Designing a nanobody against a DUF6482 family protein

The starting design is a nanobody that sits against helices and neighboring loops of a DUF6482 family protein from Alteromonadaceae. All structures and outcomes here come from computation, not measurement.

Target sequence, possibly a single domain: MRYKLSVVVSKQVSIDLLEVQSFESNVYLVKLTINGVEGLLYGDTDSPVRFMSANQIRETFENNAIQDAYLIHQSYYDEMIGNPPSANEPMRIPFSMSLPY

Starting nanobody: EVQLVESGGGLVRAGGSLRLSCAASLRIPIRSIVAFGWFRQDPGKEREFVAAIRWKSGGTSYPDSVKGRFTISKDNARNAVYLQMNNLKPEDTAVYYCAVGYIFSRDPEQYHYWGQGTQVTVSS

Computed backbone of the complex, before any changes:
Amino acid sequence: MRYKLSVVVSKQVSIDLLEVQSFESNVYLVKLTINGVEGLLYGDTDSPVRFMSANQIRETFENNAIQDAYLIHQSYYDEMIGNPPSANEPMRIPFSMSLPY
Amino acid sequence: EVQLVESGGGLVRAGGSLRLSCAASLRIPIRSIVAFGWFRQDPGKEREFVAAIRWKSGGTSYPDSVKGRFTISKDNARNAVYLQMNNLKPEDTAVYYCAVGYIFSRDPEQYHYWGQGTQVTVSS
């Protein structure tokens, strides 16, 4: 499933779950669950939206109702040592949608 | 659909000034807009970032090529942004585009709505 950023934000769609996917330094993708349906966030092109900071995500979705949010972080240590598939489960960390001040 | 209307382009001698305006139609849910941007493009080249402004806070961003010469500003009541261009150089000759997006960014691919463009020509 693909969710279009312009539609989700402009219509202020209620979001059940927002998952921030962290890979590579300074690049984040977003996965949304809306009415139980999971999908990756896309722009107007055939490419996923790339956020350059966690604060960009908070800013973009400031006016959406979000029930739960998590940061999904692939362990660098697990990647370095080639852990078994079951040990490669990404870490899920609660993600605050509040803007810093 | 959203419409962005640019104005204020034209021909000016090097060292001169121009002020571009961009007005957004009221069909955009304005509280969801994060950024307005200005971009410019020569024929056959990619769009170049010129300026961006955060719609709520007024924070701005400029590339080194225009910093100190160009100033972006906003009028939230009129759903409008402006680009003051001072000390213009022949290198500033381009079509200038206004854009609106949901991410504060220098990347034109992250802007959702675009104007038709206004020509700026700087003569020696």
């Amino acid at each position: 499933m693909r969710y279009k950023l312009s539609v989700v934000v402009s219509k202020q769609v209620s979001i059940d779950l927002l998952e921030v996917q962290s890979f590579e330094s300074n690049v984040y993708l977003v996965k949304l669950t809306i009415n139980g349906v999971e999908g990756l966030l896309y722009g107007d092109t055939d490419s996923p939206v790339r956020f350059m900071s966690a604060n960009q995500i908070r800013e973009t979705f400031e006016n959406n109702a979000i029930q739960d949010a998590y940061l999904i972080h692939q362990s660098y240590y697990d990647e370095m040592i080639g852990n078994p598939p079951s040990a490669n489960e990404p870490m899920r960390i609660p993600f605050s949608m509040s803007l810093p001040y | 659909e959203v419409q962005l209307v640019e104005s204020g382009g034209g021909l000016v001698r090097a060292g001169g000034s121009l002020r571009l305006s961009c007005a957004a139609s009221l069909r955009i849910p304005i509280r969801s807009i994060v950024a307005f941007g200005w971009f410019r493009q020569d024929p056959g080249k990619e769009r170049e970032f010129v300026a961006a402004i955060r719609w709520k806070s007024g924070g701005t961003s400029y590339p080194d090529s225009v910093k100190g010469r160009f100033t972006i500003s906003k009028d939230n009541a009129r759903n409008a942004v402006y680009l003051q261009m001072n000390n213009l150089k022949p290198e500033d000759t381009a079509v200038y585009y206004c854009a609106v997006g949901y991410i504060f960014s220098r990347d034109p691919e992250q802007y959702h709505y675009w104007g038709q463009g206004t020509q700026v020509t700087v003569s020696s």

Residues are numbered sequentially along each chain, not by an antibody scheme. In the nanobody's CDR3 loop, Tyr102 and Ile103 lie on a largely nonpolar target patch that includes Leu5, Val9 and Phe51, while Phe104, Gln110 and His112 add hydrogen bonds. CDR1 reaches the target's Val9, Ser10 and Asn63, and CDR2 meets its Glu59 and Glu62. Every change is made to the parent sequence, meaning the best nanobody so far.

What happens on changing Arg54 to Tyr? This CDR2 arginine forms a salt bridge with the target's Glu59. The design is strongly disfavored by the calculation, which finds no reliable way to place it on the target. Tyrosine can donate a hydrogen bond but has no positive charge, so losing the ion pair is the likely cause.

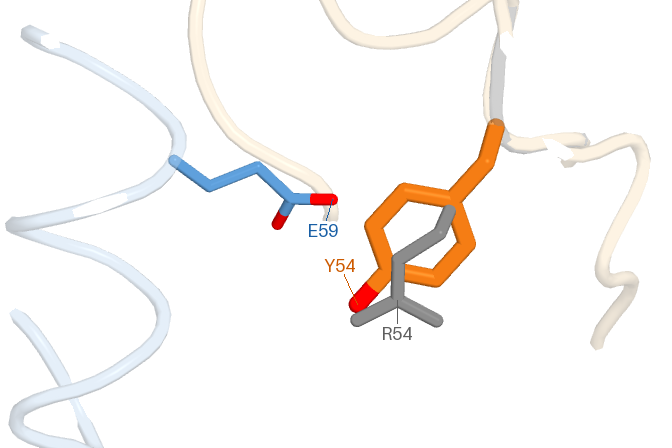
Arg54 to Tyr near target Glu59, overlaid on the parent's pose, with the old side chain gray, the new one orange and target residues blue. Here and below, any dashes link polar atoms that lie close in one sampled model; only those that persist from model to model count as bonds in the text.

How does Pro29 to Gln fare together with Ile103 to Asn? Pro29 in CDR1 rests against target Ser10, and Ile103 in CDR3 fits against target Leu5, Phe51 and Gln56. The calculation strongly disfavors the pair, and the binding mode becomes uncertain. Asparagine brings a polar amide to a greasy patch, while removing proline may loosen CDR1. Either could be responsible.

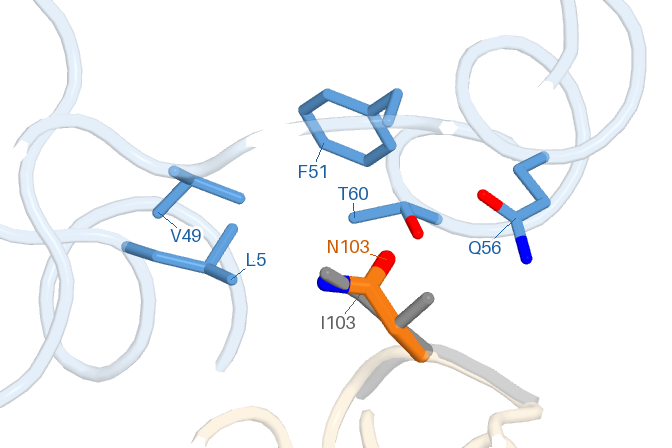
Ile103 to Asn, overlaid on the parent's pose, among target Leu5, Phe51 and Gln56.

What about Ser32 to Arg? This CDR1 serine touches the target's Val9 and hydrogen bonds to its backbone. Arginine is heavily disfavored, with no dependable pose. A long, charged side chain may be hard to accommodate so close to the target's valine.

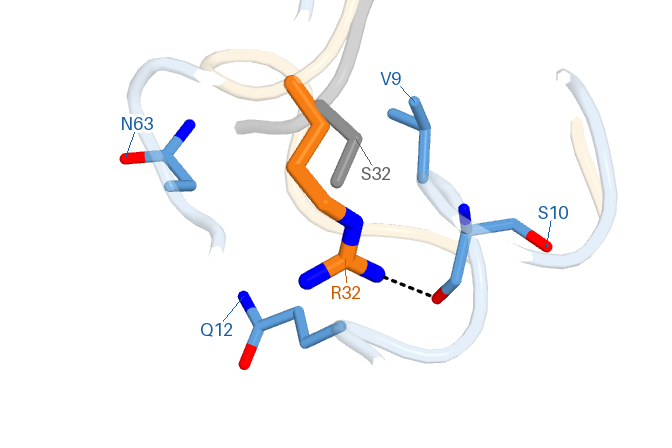
Ser32 to Arg beside target Val9, Ser10, Gln12 and Asn63.

What does Tyr102 to Phe do? The CDR3 tyrosine lies across target Leu5, Ser6 and Val9, and its backbone hydrogen bonds to target Thr60. This change is favored by the calculation and enters the parent sequence. Phenylalanine keeps all those contacts. In CDR1, Ile28 now touches target Ser10, while Ser32 loses its hydrogen bond. The tyrosine hydroxyl had no evident partner, so removing it probably spares the cost of burying a polar group.

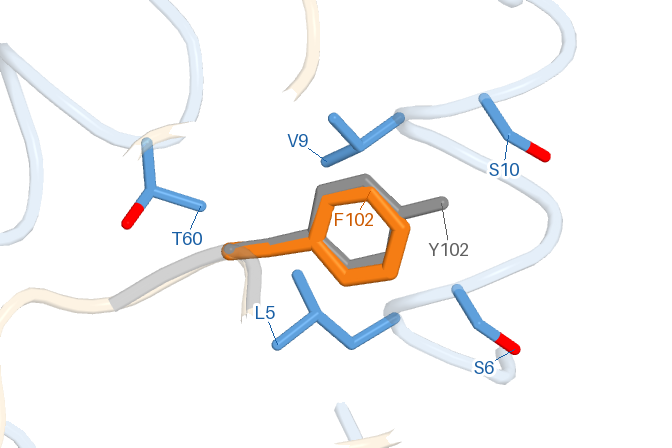
Tyr102 to Phe against target Leu5, Ser6, Val9 and Thr60.

How do Ser105 to Asp and Gln110 to Lys work together? Both are in CDR3, where Ser105 has no lasting contact with the target and Gln110 hydrogen bonds to the backbone of target Arg50. The calculation favors the pair, and both changes are carried forward. Asp105 gains a hydrogen bond to target Gln56, and Lys110 preserves the bond to Arg50. The nanobody's Arg31 settles against target Asn63, while Phe102 slips off target Leu5. The added hydrogen bond is a plausible reason, but neither change can be credited alone.

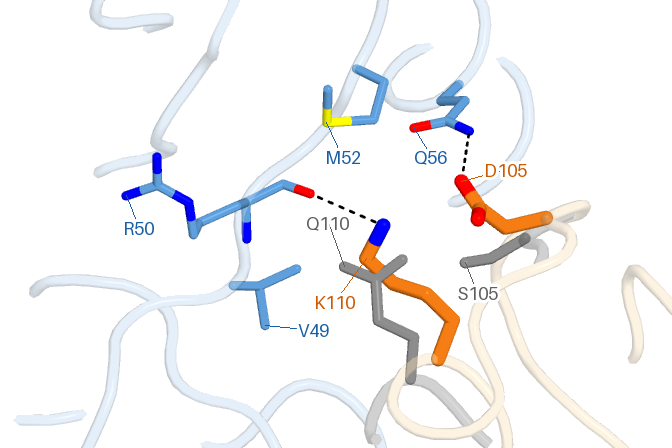
Ser105 to Asp and Gln110 to Lys near target Arg50, Met52 and Gln56.

What follows from Lys110 to Tyr with His112 to Tyr? Lys110 bonds to the backbone of target Arg50, and His112, further along CDR3, touches target Ser6 and Asp44 and hydrogen bonds to the latter. Together the tyrosines are strongly disfavored, and the model cannot settle on a complex. Two large rings may crowd this edge of the interface, though this design cannot separate their effects.

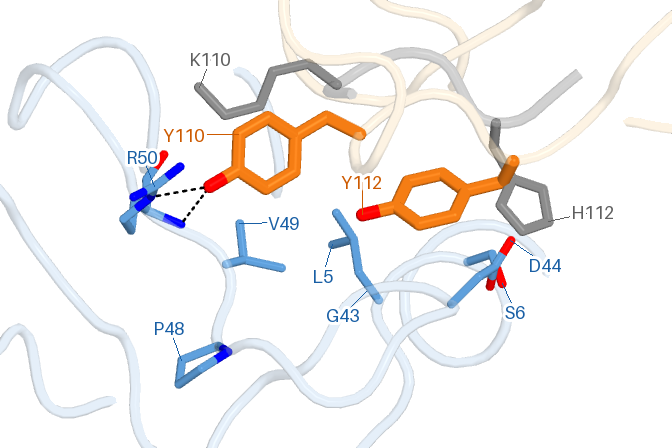
Lys110 to Tyr and His112 to Tyr near target Ser6, Asp44 and Arg50.

And Lys110 to Tyr by itself? Here His112 stays, and only the residue bonding to the target's Arg50 backbone changes. This too is strongly disfavored by the calculation. Yet Tyr110 still makes that hydrogen bond, and the nanobody's Glu109 gains one to target Thr45, so the contacts do not explain the result. The change at 110 is enough to do harm, which leaves the effect of Tyr112 unknown.

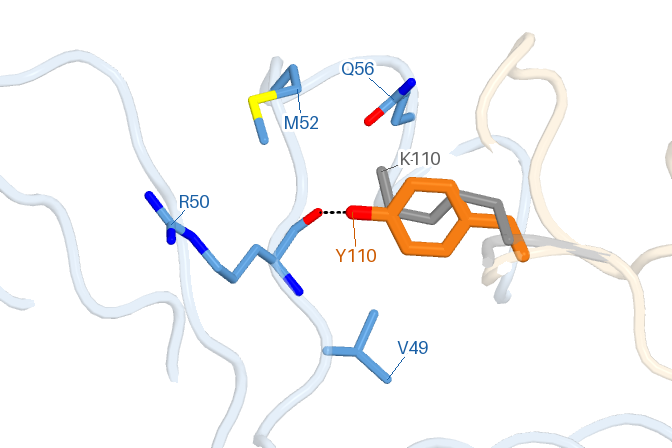
Lys110 to Tyr near target Val49, Arg50, Met52 and Gln56.

What comes of Val34 to Pro? In the parent sequence, this CDR1 valine leans on target Glu59. Proline is sharply disfavored, and no trustworthy pose emerges. Its ring restricts the backbone and removes an amide hydrogen, which may distort the base of the loop.

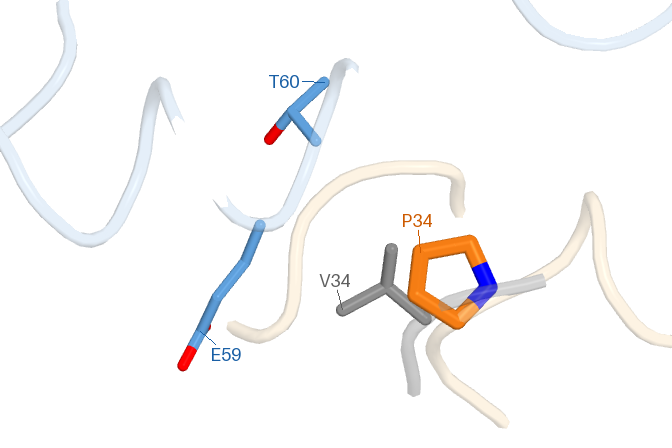
Val34 to Pro beside target Glu59 and Thr60.

Does Lys56 to Arg make a difference? The CDR2 lysine forms a salt bridge with target Glu62. The calculation rates the two about equally, so lysine stays. Arginine retains the salt bridge and adds a hydrogen bond to the backbone of target Glu59. Either positive side chain seems to serve, and the extra bond brings no clear predicted gain.

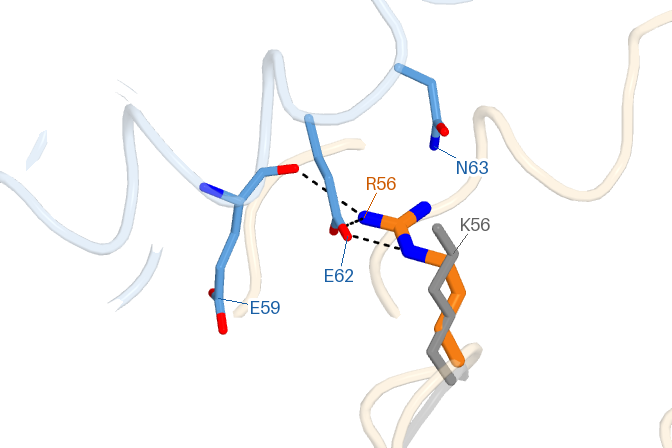
Lys56 to Arg near target Glu59, Glu62 and Asn63.

Where does Phe102 to Gln lead? The CDR3 ring now covers target Ser6, Val9 and Ser10, with its backbone bonded to target Thr60. The calculation strongly disfavors glutamine and cannot place the nanobody with confidence. Glutamine could in principle make the same backbone bond, so the likelier loss is the broad nonpolar face that tyrosine and phenylalanine both offer.

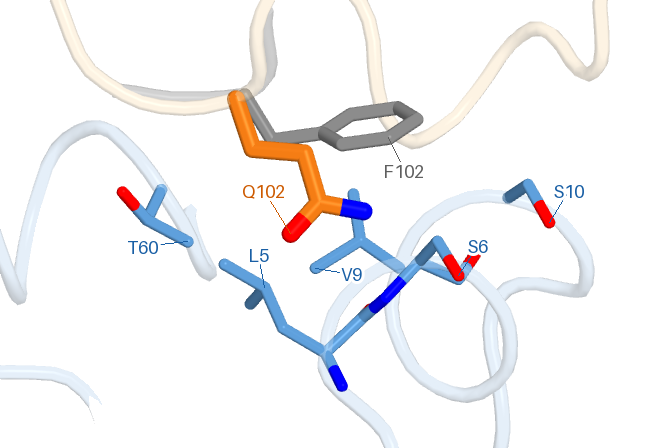
Phe102 to Gln, overlaid on the parent's pose, against target Ser6, Val9, Ser10 and Thr60.

What is the effect of Lys56 to Ile plus Ile103 to Thr? Lys56 in CDR2 pairs with target Glu62, and Ile103 in CDR3 nestles against target Leu5, Phe51 and Gln56. The combination is heavily disfavored, leaving the pose unresolved. Isoleucine cannot form the salt bridge, and threonine, although branched like isoleucine, is smaller and more polar. Both losses could matter, and their shares are unknown.

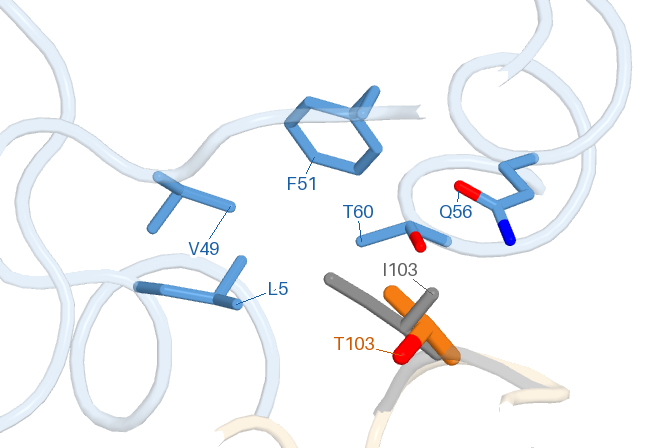
Ile103 to Thr, overlaid on the parent's pose, among target Leu5, Phe51 and Gln56.

How about Phe102 to Leu with Asp105 to Ser? In CDR3, Phe102 spans target Ser6, Val9 and Ser10, and Asp105 hydrogen bonds to target Gln56. This design is strongly disfavored by the calculation and has no well-defined placement. Earlier parent sequences docked with serine at 105, which casts suspicion on leucine, nonpolar but without a flat ring. Still, the loss of aspartate may contribute.

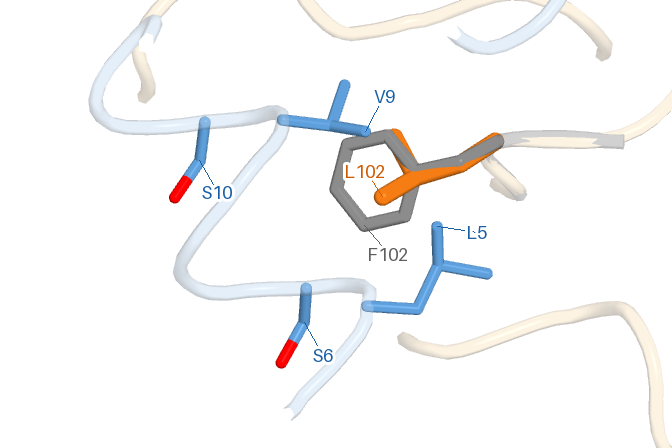
Phe102 to Leu, overlaid on the parent's pose, against target Leu5, Ser6, Val9 and Ser10.

What does Lys110 to Val bring? The CDR3 lysine supplies the hydrogen bond to the target's Arg50 backbone. The calculation disfavors valine by a wide margin and yields no convincing complex. Glutamine and lysine, both accepted here, are long and flexible with polar tips. Short, branched valine and rigid, bulky tyrosine may each fit this position poorly.

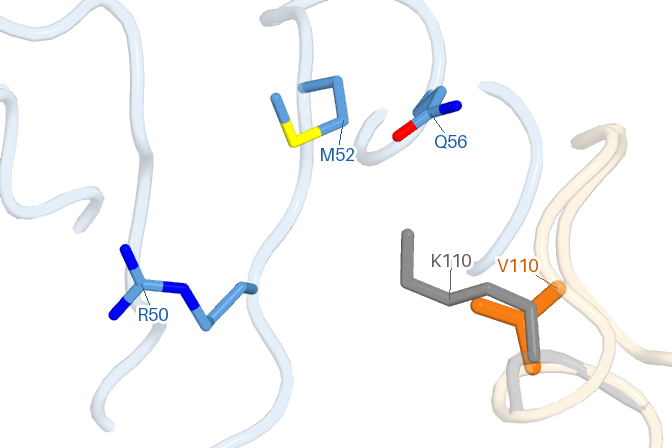
Lys110 to Val, overlaid on the parent's pose, near target Arg50, Met52 and Gln56.

What happens with Ser32 to Ile? In the parent sequence, this CDR1 serine still touches target Val9 but no longer hydrogen bonds to it. Isoleucine is favored by the calculation and is kept. It lies against target Ser10, Gln12 and Asn63, and Phe102 regains its contact with target Leu5. The neighboring Arg31 gives up a hydrogen bond to target Gln12 and its packing against Asn63. A medium-sized, uncharged side chain probably fills this space better than serine, without the length and charge of arginine.

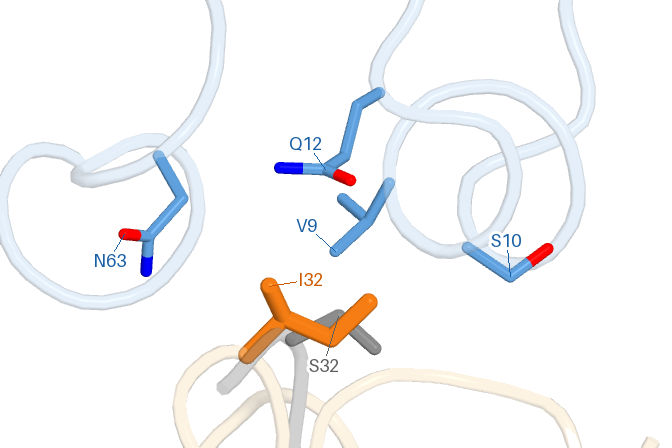
Ser32 to Ile beside target Val9, Ser10, Gln12 and Asn63.

How does the design respond to Ile32 to Glu and Phe102 to Gln? Ile32 in CDR1 contacts target Ser10, Gln12 and Asn63, while Phe102 in CDR3 covers target Leu5, Ser6, Val9 and Ser10. The pair is strongly disfavored, and the predicted pose is unreliable. Gln102 alone had the same effect in an earlier parent, so it could account for this result, and little can be concluded about Glu32.

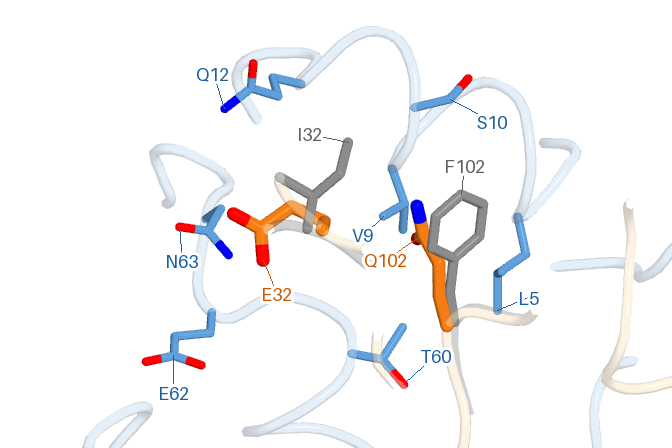
Ile32 to Glu and Phe102 to Gln, overlaid on the parent's pose, near target Leu5, Val9, Ser10, Gln12 and Asn63.

What about Phe104 to Tyr? This CDR3 residue hydrogen bonds to target Gln56 through its backbone. The change is neither favored nor disfavored to any clear degree, and phenylalanine remains. Tyrosine makes the same backbone bond, and its hydroxyl finds no target partner, which probably explains the indifference.

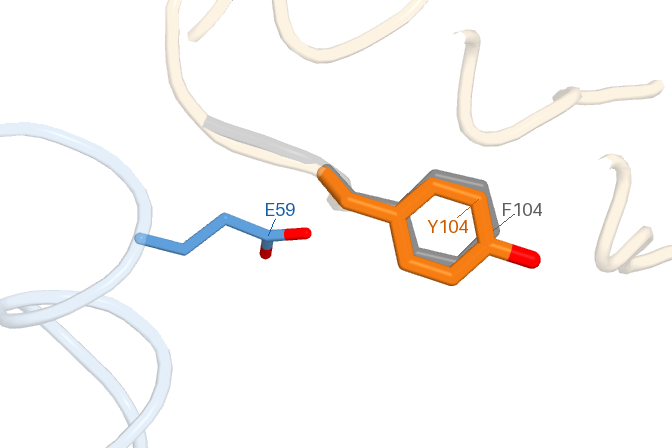
Phe104 to Tyr near target Glu59.

How does Ile32 to Leu compare? The CDR1 isoleucine sits against target Ser10, Gln12 and Asn63. The calculation finds little to choose between them, so isoleucine stays. Leucine touches the same residues. Elsewhere, Arg54 gains packing against target Glu59, Val34 loses it, and Phe102 leaves target Leu5. Size and nonpolar character appear to matter more at 32 than the exact branching.

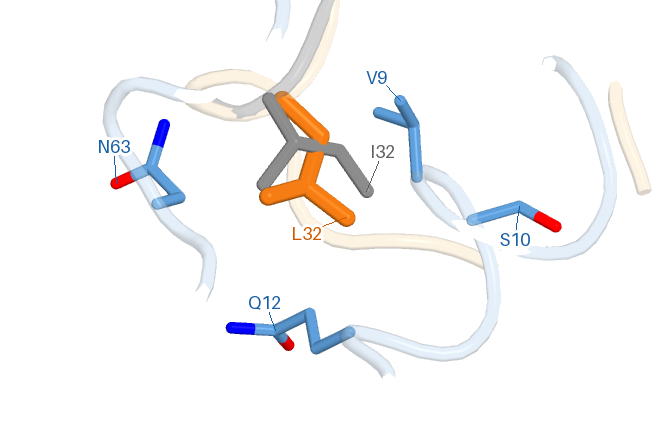
Ile32 to Leu beside target Val9, Ser10, Gln12 and Asn63.

The best design overall carries Ser32 to Ile, Tyr102 to Phe, Ser105 to Asp and Gln110 to Lys. The calculation strongly favors it over the starting design and predicts its interface with confidence.

Final nanobody: EVQLVESGGGLVRAGGSLRLSCAASLRIPIRIIVAFGWFRQDPGKEREFVAAIRWKSGGTSYPDSVKGRFTISKDNARNAVYLQMNNLKPEDTAVYYCAVGFIFDRDPEKYHYWGQGTQVTVSS

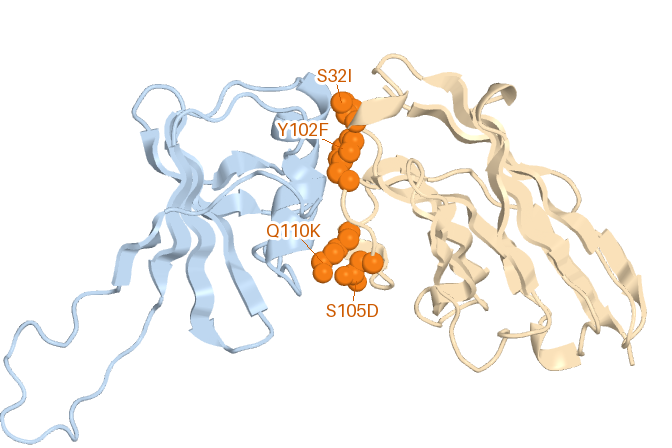
The whole final complex, with the target pale blue, the nanobody pale orange and the side chains that differ from the start as orange spheres.

For this target, the predictions favor a nonpolar CDR3 center: an aromatic ring at nanobody position 102, preferably phenylalanine, over target Leu5, Ser6, Val9 and Ser10, and isoleucine at 103 against target Leu5 and Phe51. In CDR1, they favor isoleucine or leucine at 32. In CDR2, they favor arginine at 54 facing target Glu59, and lysine or arginine at 56 facing target Glu62.

Hydrogen bonds complete the modelled interface. Position 104 bonds through its backbone and accepts either phenylalanine or tyrosine. Asp105 and Lys110, favored as a pair, reach target Gln56 and Arg50, and His112 meets target Asp44.

The predictions argue against arginine at 32, proline at 34, tyrosine at 54, glutamine at 102, and tyrosine or valine at 110. Leucine at 102, polar residues at 103 and an uncharged residue at 56 also look risky, although they were disfavored only alongside other changes.